Biochemist: The target is the catalytic domain of HI_1667, a putative L,D-transpeptidase from Haemophilus influenzae: NGIFVNIPSYKLQYYRDGDLILESRVIVGTNSRRTPVMYSKLSNVVVNPPWNAPIRLINEDLLPKMKADPNYITEHNYSILDNQGNVVDPASIDWESIDNKFPYRVRQAAGDSALGNYKFNMPSSDAIYLHDTPNRGLFNRKNRALSSGCVRVEKSDQLASILLKEAGWTETRKNTVLAS

The starting binder is a nanobody: EVQLVESGGGVVQPGRSLRLSCAASGFTSSLYMDHWVRQAPGKGLEWIGNIFLDEPPNYNPSLKSLVTISRDDSTNTLYLQMNSLRAEDTAIYYCARHEEREEGGEVVVNLFPSWGKGTLVTVSS

Predicted structure:
């Protein structure tokens, strides 16, 4: 079983035992554009993944927005984490003392995360992964952040259902996990 | 890495029943989906059914009336009960495990199952 991703044509094809099972359009990030065609097997599917914002995005994009609008964090379902992984109350942060290097991490909880409902990992160390997208409108300002090593799959729910069914899941179980 | 070993195969007369076991050992995750699969001589793999946690098993509809899957978590052993065996049930029977990891609301499903070596069941007079 394997996945072909054709970057020039913006397509993904999933094959099982030589048969084309699913074809989907994709949106590719800047790092992914250096590889015109890739083939790999899928090692795992992550259902309901959280998103951990890259440090560059935090400092360059999120920090100015969080400083300018106290509601920005809540509006985007962000959690601020210290270097031990504990949740930090945004109200406890001295925003005025922070220059351009945020001392915390930013995570978006599952559901409305930038990764959507699914993440599809490959055994390669290329740091390229396939993921869902929850909504085009939700990604307008986040597309640059998601472009680092990721490929958005239009038919991600169908791909996930196929892969999870092969691993024995029911649609009922999938929906229960997504609602949690 | 989990290791799966099937047992209980052998020669059995038509119409009889047989219970297969699959013992799991070694490192395994806290969540897993276990399957029984068989391969008749000269044929491809046929899925029999699976079981997850305490949920009712799911079965191949064509085999549902003939088989029962159960699991004993205290002994880490998967079972396949087969009744009213027929000559066409002659096959190598395998167990397989898809390991899972759950943390918070996130579930990671390993798409590469662990397989046992199989146990031969021959249904013959």
């Amino acid at each position: 079983n394997g996945i072909f991703v054709n970057i020039p044509s913006y397509k993904l094809q999933y094959y099982r035992d030589g048969d084309l099972i699913l074809e989907s359009r994709v949106i590719v990030g800047t790092n992914s554009r250096r590889t015109p065609v890739m083939y790999s097997k899928l090692s795992n599917v992550v259902v309901n993944p959280p998103w951990n914002a890259p440090i560059r995005l935090i400092n360059e994009d999120l920090l100015p927005k969080m400083k300018a609008d106290p509601n920005y964090i809540t509006e985007h379902n962000y959690s601020i984490l210290d270097n031990q992984g504990n949740v930090v109350d945004p109200a406890s942060i001295d925003w005025e003392s922070i220059d351009n290097k945020f001392p915390y991490r930013v995570r978006q909880a599952a559901g409305d995360s930038a990764l959507g409902n699914y993440k599809f990992n490959m055994p390669s160390s290329d740091a390229i992964y396939l993921h869902d997208t929850p909504n085009r409108g939700l990604f307008n300002r986040k597309n640059r952040a998601l472009s680092s090593g990721c490929v958005r799959v239009e038919k991600s729910d169908q791909l996930a259902s196929i892969l999870l069914k092969e691993a024995g899941w029911t649609e009922t179980r999938k929906n229960t996990v997504l609602a949690s | 890495e989990v290791q799966l070993v099937e047992s209980g195969g052998g020669v059995v007369q038509p119409g009889r029943s047989l219970r297969l076991s699959c013992a799991a050992s070694g490192f395994t995750s806290s969540l897993y989906m276990d399957h029984w699969v068989r391969q008749a001589p000269g044929k491809g793999l046929e899925w029999i059914g699976n079981i997850f946690l305490d949920e009712p098993p799911n079965y191949n509809p064509s085999l549902k009336s003939l088989v029962t899957i159960s699991r004993d978590d205290s002994t880490n052993t998967l079972y396949l009960q087969m009744n009213s065996l027929r000559a066409e049930d002659t096959a190598i029977y395998y167990c397989a495990r898809h390991e899972e990891r759950e943390e918070g609301g996130e579930v990671v499903v390993n798409l590469f199952p662990s397989w046992g070596k199989g146990t031969l069941v021959t249904v013959s007079s």

How does it sit?

Structural biologist: Nothing here is measured; both structures and outcomes are computed predictions. With each chain numbered sequentially, not by an antibody scheme, the binder's CDR3 runs along a target strand, pairing the backbones of V107, V109 and L111 with target V47, V45 and S43. All three CDRs meet the target's stretch from A167 to R173.

Biochemist: Each trial edits the parent, the best binder so far. The first is M33T, in CDR1, where methionine rests against target G168 and W169. Would it compromise the hold?

Structural biologist: Unlikely; the predicted hold stays about the same, so the parent stands. Threonine only grazes target A167, G168 and R173. Binder H35 and N50 lose hydrogen bonds to the target backbone, while binder F112 gains contact with target L42, perhaps compensating.

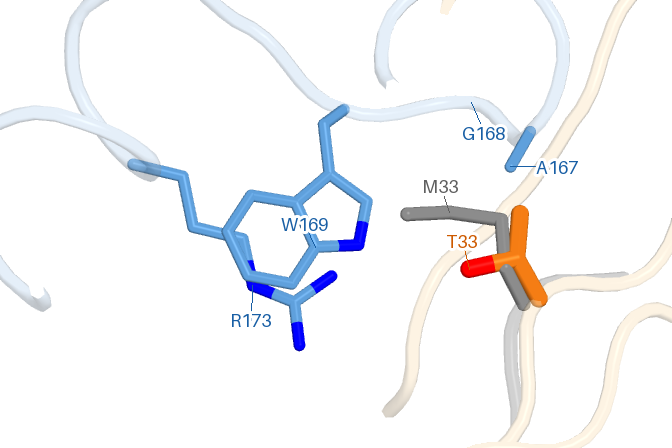
M33T beside target A167, G168, W169 and R173, with the old side chain gray, the new one orange and target residues blue. Throughout, dashed lines are the polar contacts of just the one model drawn; a bond that most other predictions lack is treated as absent in the text.

Biochemist: In CDR3, E106 lies against target V46 and P50. How does E106Q change binding?

Structural biologist: It erodes predicted binding and is dropped. No reliable pose emerges. Glutamine is similar in size but neutral, so the charge may matter, though the contacts show no charged partner.

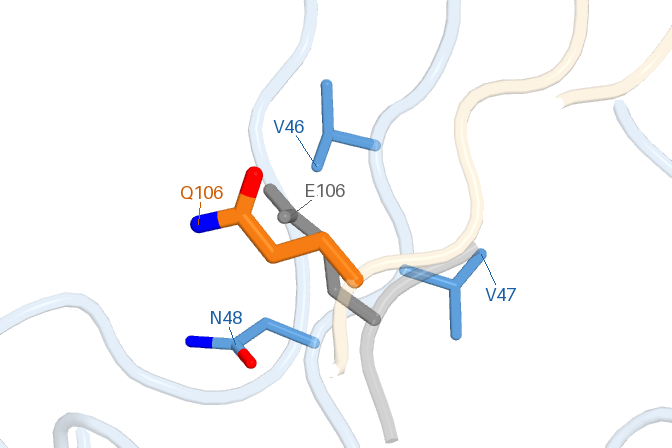
E106Q near target V46, V47 and N48, with the old binder laid onto the new pose.

Biochemist: Next, M33I comes with V107F. M33 touches target G168 and W169; V107, in CDR3, touches target W169 and V177. Does the pair sacrifice strength?

Structural biologist: No, predicted strength improves slightly, and both are carried forward. F107 keeps valine's contacts. I33 touches target G168 but not W169, and binder N50 loses its hydrogen bond to that glycine. This trial alone cannot apportion the credit.

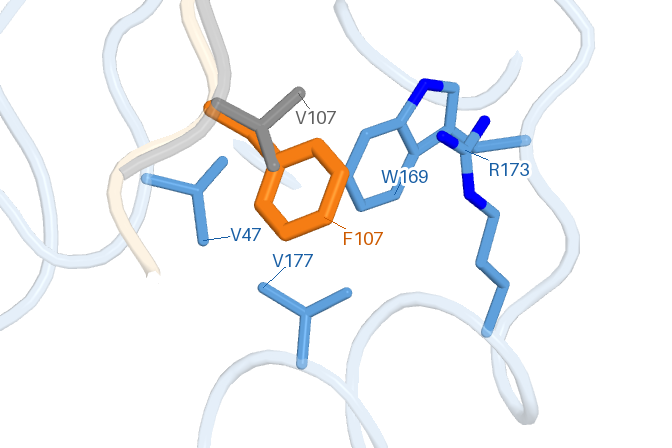
V107F with target V47, W169, R173 and V177.

Biochemist: Binder L111 nestles among target L42, S43, N44, V45 and L163. What is the effect of L111I on affinity?

Structural biologist: Predicted affinity decreases, so leucine stays. The pose is too uncertain to read, but isoleucine branches closer to the backbone and may fit this spot poorly.

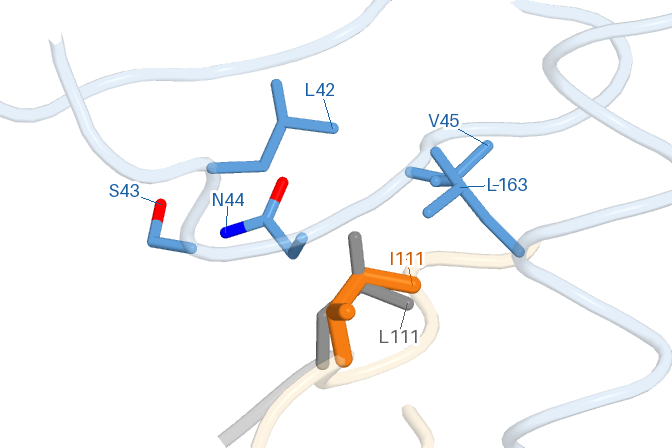
L111I with target L42 through V45 and L163.

Biochemist: In CDR3, the backbone of G105 hydrogen-bonds to target N48. Where does G105E fall: stronger, weaker or no change?

Structural biologist: No change is predicted, and glycine stays. Glutamate keeps that bond and reaches target A110, while binder F112 loses a contact with target K41. A bond made through the backbone plausibly tolerates a new side chain.

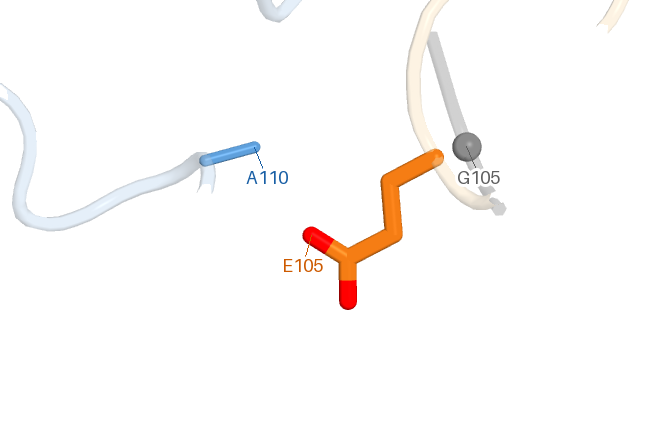
G105E with target A110.

Biochemist: Binder V108 leans on N44 and V46 of the target strand. Is the binder worse than its parent after V108G?

Structural biologist: Yes, it is predicted to bind far worse, and the edit is discarded. There is no trustworthy pose. Glycine removes the side chain and loosens the backbone, which probably undermines the strand pairing that valine favors.

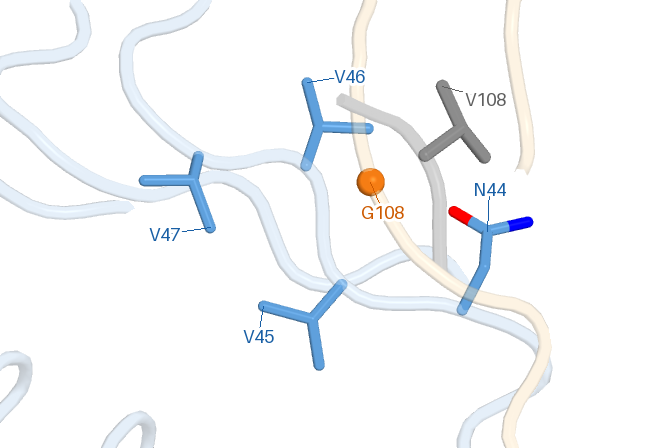
V108G with target N44 through V47.

Biochemist: The parent's F107 pairs with target V47 and touches W169 and V177. Would reverting it, F107V, compromise the hold?

Structural biologist: Unlikely; the hold is predicted to tighten, making this the parent. Valine has the same partners, so the contacts don't explain the gain. Only M33I now differs from the start, which isolates it as a helpful edit.

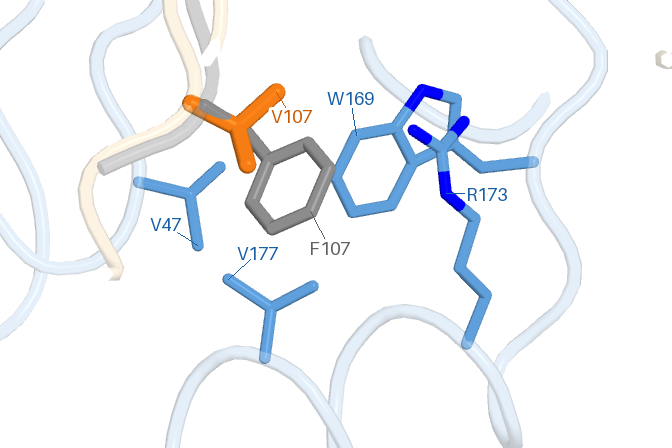
F107V with target V47, W169, R173 and V177.

Biochemist: Early in CDR3, H98 touches target A167. Briefly, what does H98Y do to binding?

Structural biologist: It slightly boosts predicted binding and joins the parent. Tyrosine lies against target E166 and A167 and hydrogen-bonds to the E166 backbone, while binder V109 gains packing against target V45. The longer side chain probably reaches the end of this target helix better.

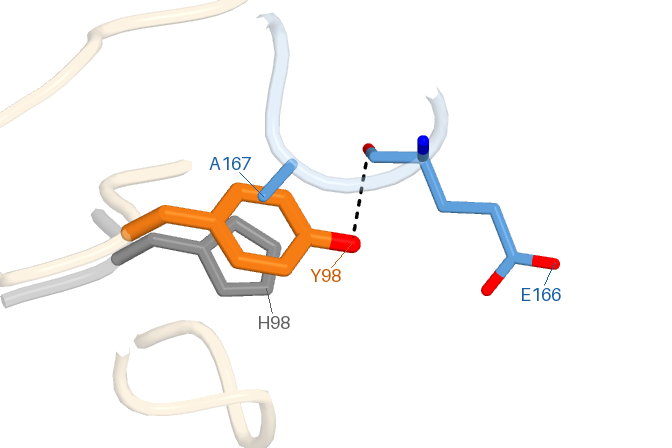
H98Y with target E166 and A167.

Biochemist: In this parent, E106 still touches target V46 and P50. Does E106Q sacrifice strength here?

Structural biologist: Yes, predicted strength falls, and glutamate stays. This time the pose is readable, and glutamine touches the same residues. That again suggests a role for charge, though the contacts don't reveal one.

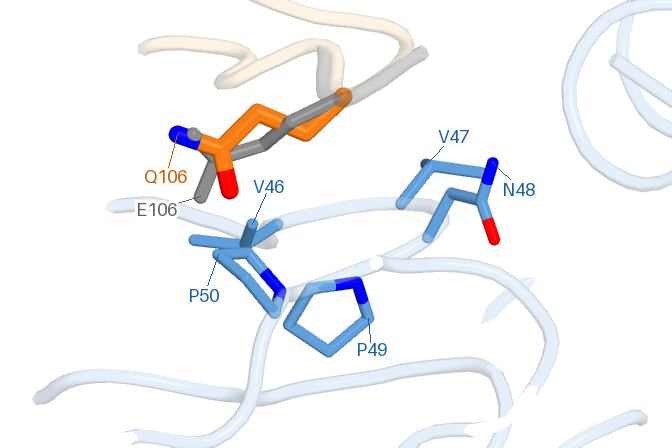
E106Q with target V46 through P50.

Biochemist: Binder V107 sits against target W169 and V177. Evaluate the effect of V107A on affinity.

Structural biologist: Computed affinity decreases, so valine remains. Alanine keeps the backbone bond to target V47 and touches W169, but misses V177. Binder V109 and L111 also stop packing against target V45. A methyl group seems too short for this hydrophobic patch.

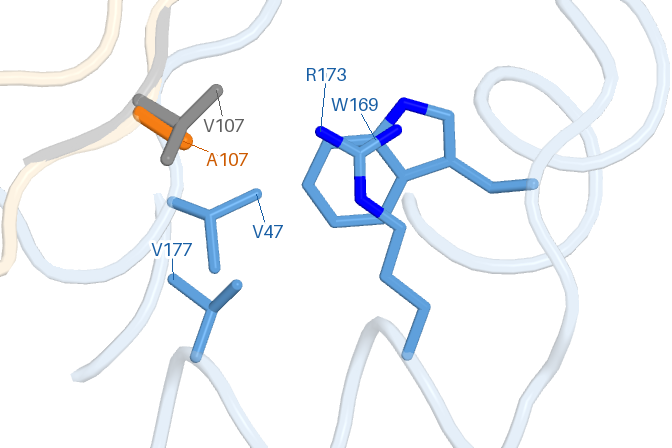
V107A with target V47, W169, R173 and V177.

Biochemist: Back in CDR1, I33 rests on target G168. Does I33V give a stronger binder, a weaker one or no change?

Structural biologist: A weaker one, by prediction, and it is set aside. Valine, one carbon smaller, still touches that glycine. It may fill the space less snugly, but no contact is lost to confirm that.

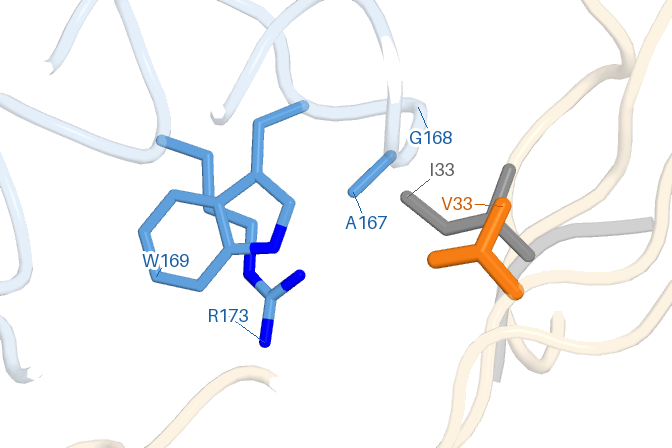
I33V with target A167, G168, W169 and R173.

Biochemist: I33T replaces the same isoleucine over target G168. Is that binder worse than the parent?

Structural biologist: Yes, it is expected to bind worse, so isoleucine stays. Threonine keeps the contact but is smaller and more polar. Since it earlier matched the long, nonpolar methionine, isoleucine's advantage probably involves shape as well as hydrophobicity.

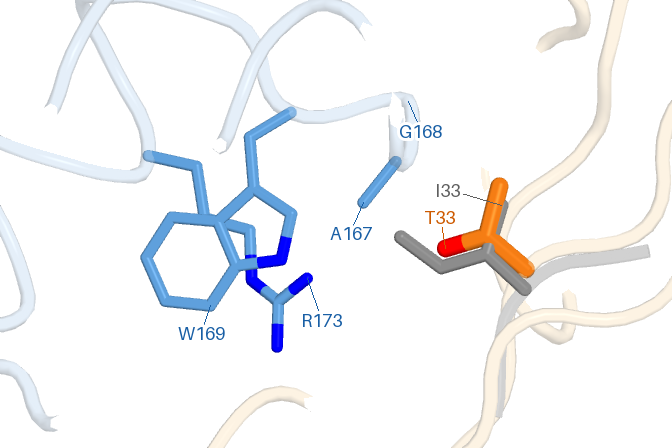
I33T with target A167, G168, W169 and R173.

Biochemist: E100D and N110H come together in CDR3. E100 packs against and hydrogen-bonds to target W169 and forms a salt bridge with R173; binder N110 only brushes target S43 and N44. Would they compromise the hold?

Structural biologist: Yes, the predicted hold is far weaker, and neither is kept. No dependable pose results. The shorter aspartate may fail to reach glutamate's partners, or histidine may disturb the paired strand; the two effects cannot be separated.

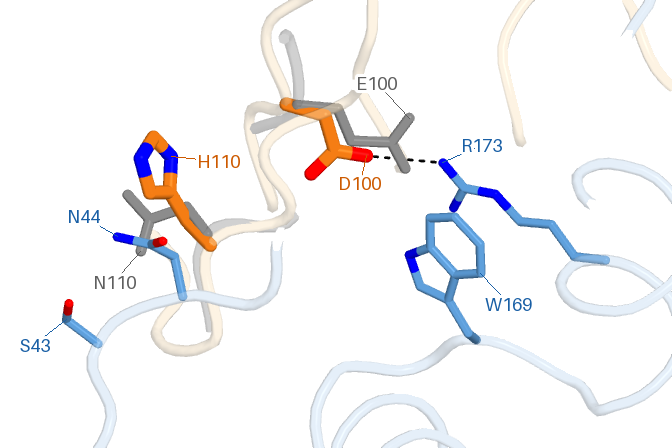
E100D and N110H near target S43, N44, W169 and R173, with the old binder laid onto the new pose.

Biochemist: Binder L111 contacts target L42 through V45 and L163. How does L111M change binding?

Structural biologist: It leaves predicted binding about as is, and the parent stands. Methionine keeps the backbone bond and every partner except target L42, while binder V109 loses its packing against target V45. Like leucine and unlike isoleucine, it has no branch next to the backbone, which may be why it fits.

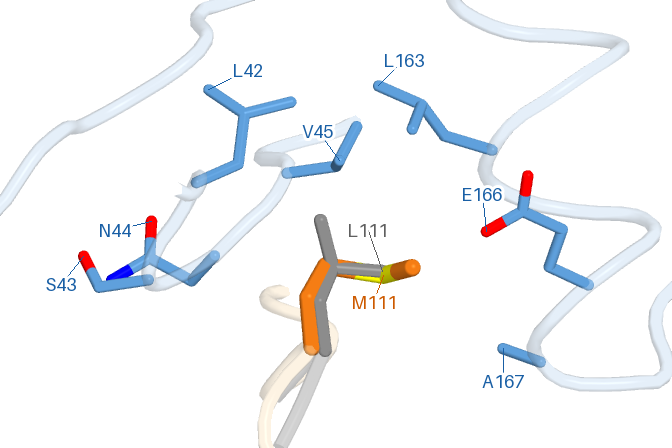
L111M with target L42 through V45, L163, E166 and A167.

Biochemist: V107W replaces the binder valine touching target W169 and V177. Does it sacrifice strength?

Structural biologist: No, modelled strength is preserved, though valine stays. Tryptophan retains those contacts and the backbone bond, while binder E100 and V109 lose packing against target W169 and V45, respectively. With so large a ring tolerated, bulk alone cannot explain phenylalanine's poorer showing.

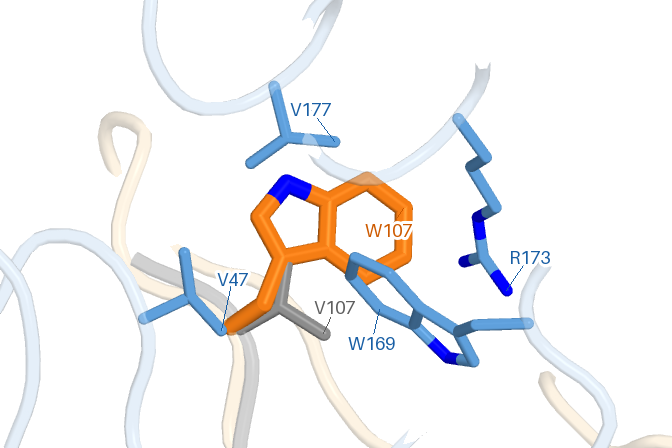
V107W with target V47, W169, R173 and V177.

Biochemist: In CDR2, F52 lies against target R173. What does F52H do to affinity?

Structural biologist: Predicted affinity decreases slightly, so phenylalanine remains. Histidine keeps the contact and adds a hydrogen bond to the arginine, but binder E100 loses packing against target W169. A phenyl ring may offer arginine's positive charge a better face, outweighing the added bond.

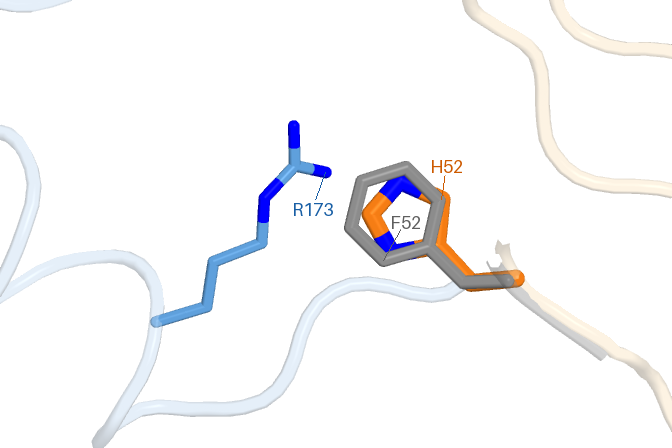
F52H with target R173.

Biochemist: In CDR3, F112 touches target L42 and S43. Is F112W stronger, weaker or no change?

Structural biologist: No change is predicted, and the parent stands. Tryptophan touches target K41, S43 and P123 and hydrogen-bonds to the L42 backbone. That bond may merely replace one made with water.

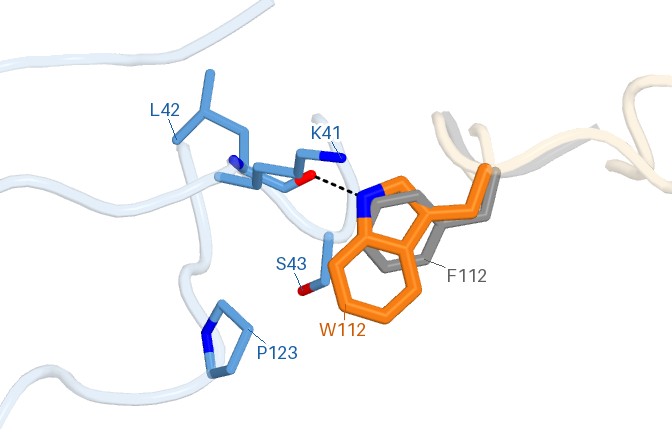
F112W with target K41, L42, S43 and P123.

Biochemist: Which design is best overall?

Structural biologist: The one carrying M33I and H98Y: EVQLVESGGGVVQPGRSLRLSCAASGFTSSLYIDHWVRQAPGKGLEWIGNIFLDEPPNYNPSLKSLVTISRDDSTNTLYLQMNSLRAEDTAIYYCARYEEREEGGEVVVNLFPSWGKGTLVTVSS

It is predicted to bind far better than the start, with moderate confidence in the modelled interface.

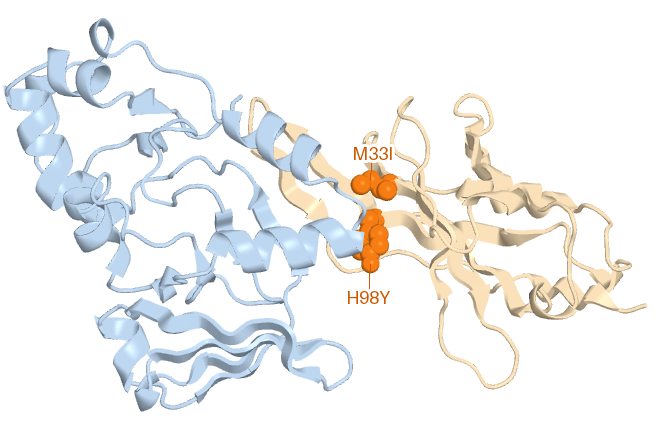
The final complex, target pale blue and binder pale orange, with the M33I and H98Y side chains as orange spheres.

Biochemist: What does this target want from a binder?

Structural biologist: The predictions favor a CDR3 strand paired with target S43 through V47 and bearing hydrophobic side chains: valine or tryptophan at 107, valine at 108, and leucine or methionine at 111. Binder V109, never edited, lies against target V45, L164 and W169.

Around that strand, they favor binder I33 over target G168, binder E106 beside target V46 and P50, and, more mildly, binder Y98 at target E166 and A167 and binder F52 against target R173. Binder E100, linking target W169 and R173, looks worth keeping, although it is never edited alone.

In the binder, they disfavor glycine at 108 and the E100D and N110H pair most, followed by alanine or phenylalanine at 107, isoleucine at 111, glutamine at 106, and valine or threonine in place of I33. Extra contacts at 105 and 112 bring no predicted gain.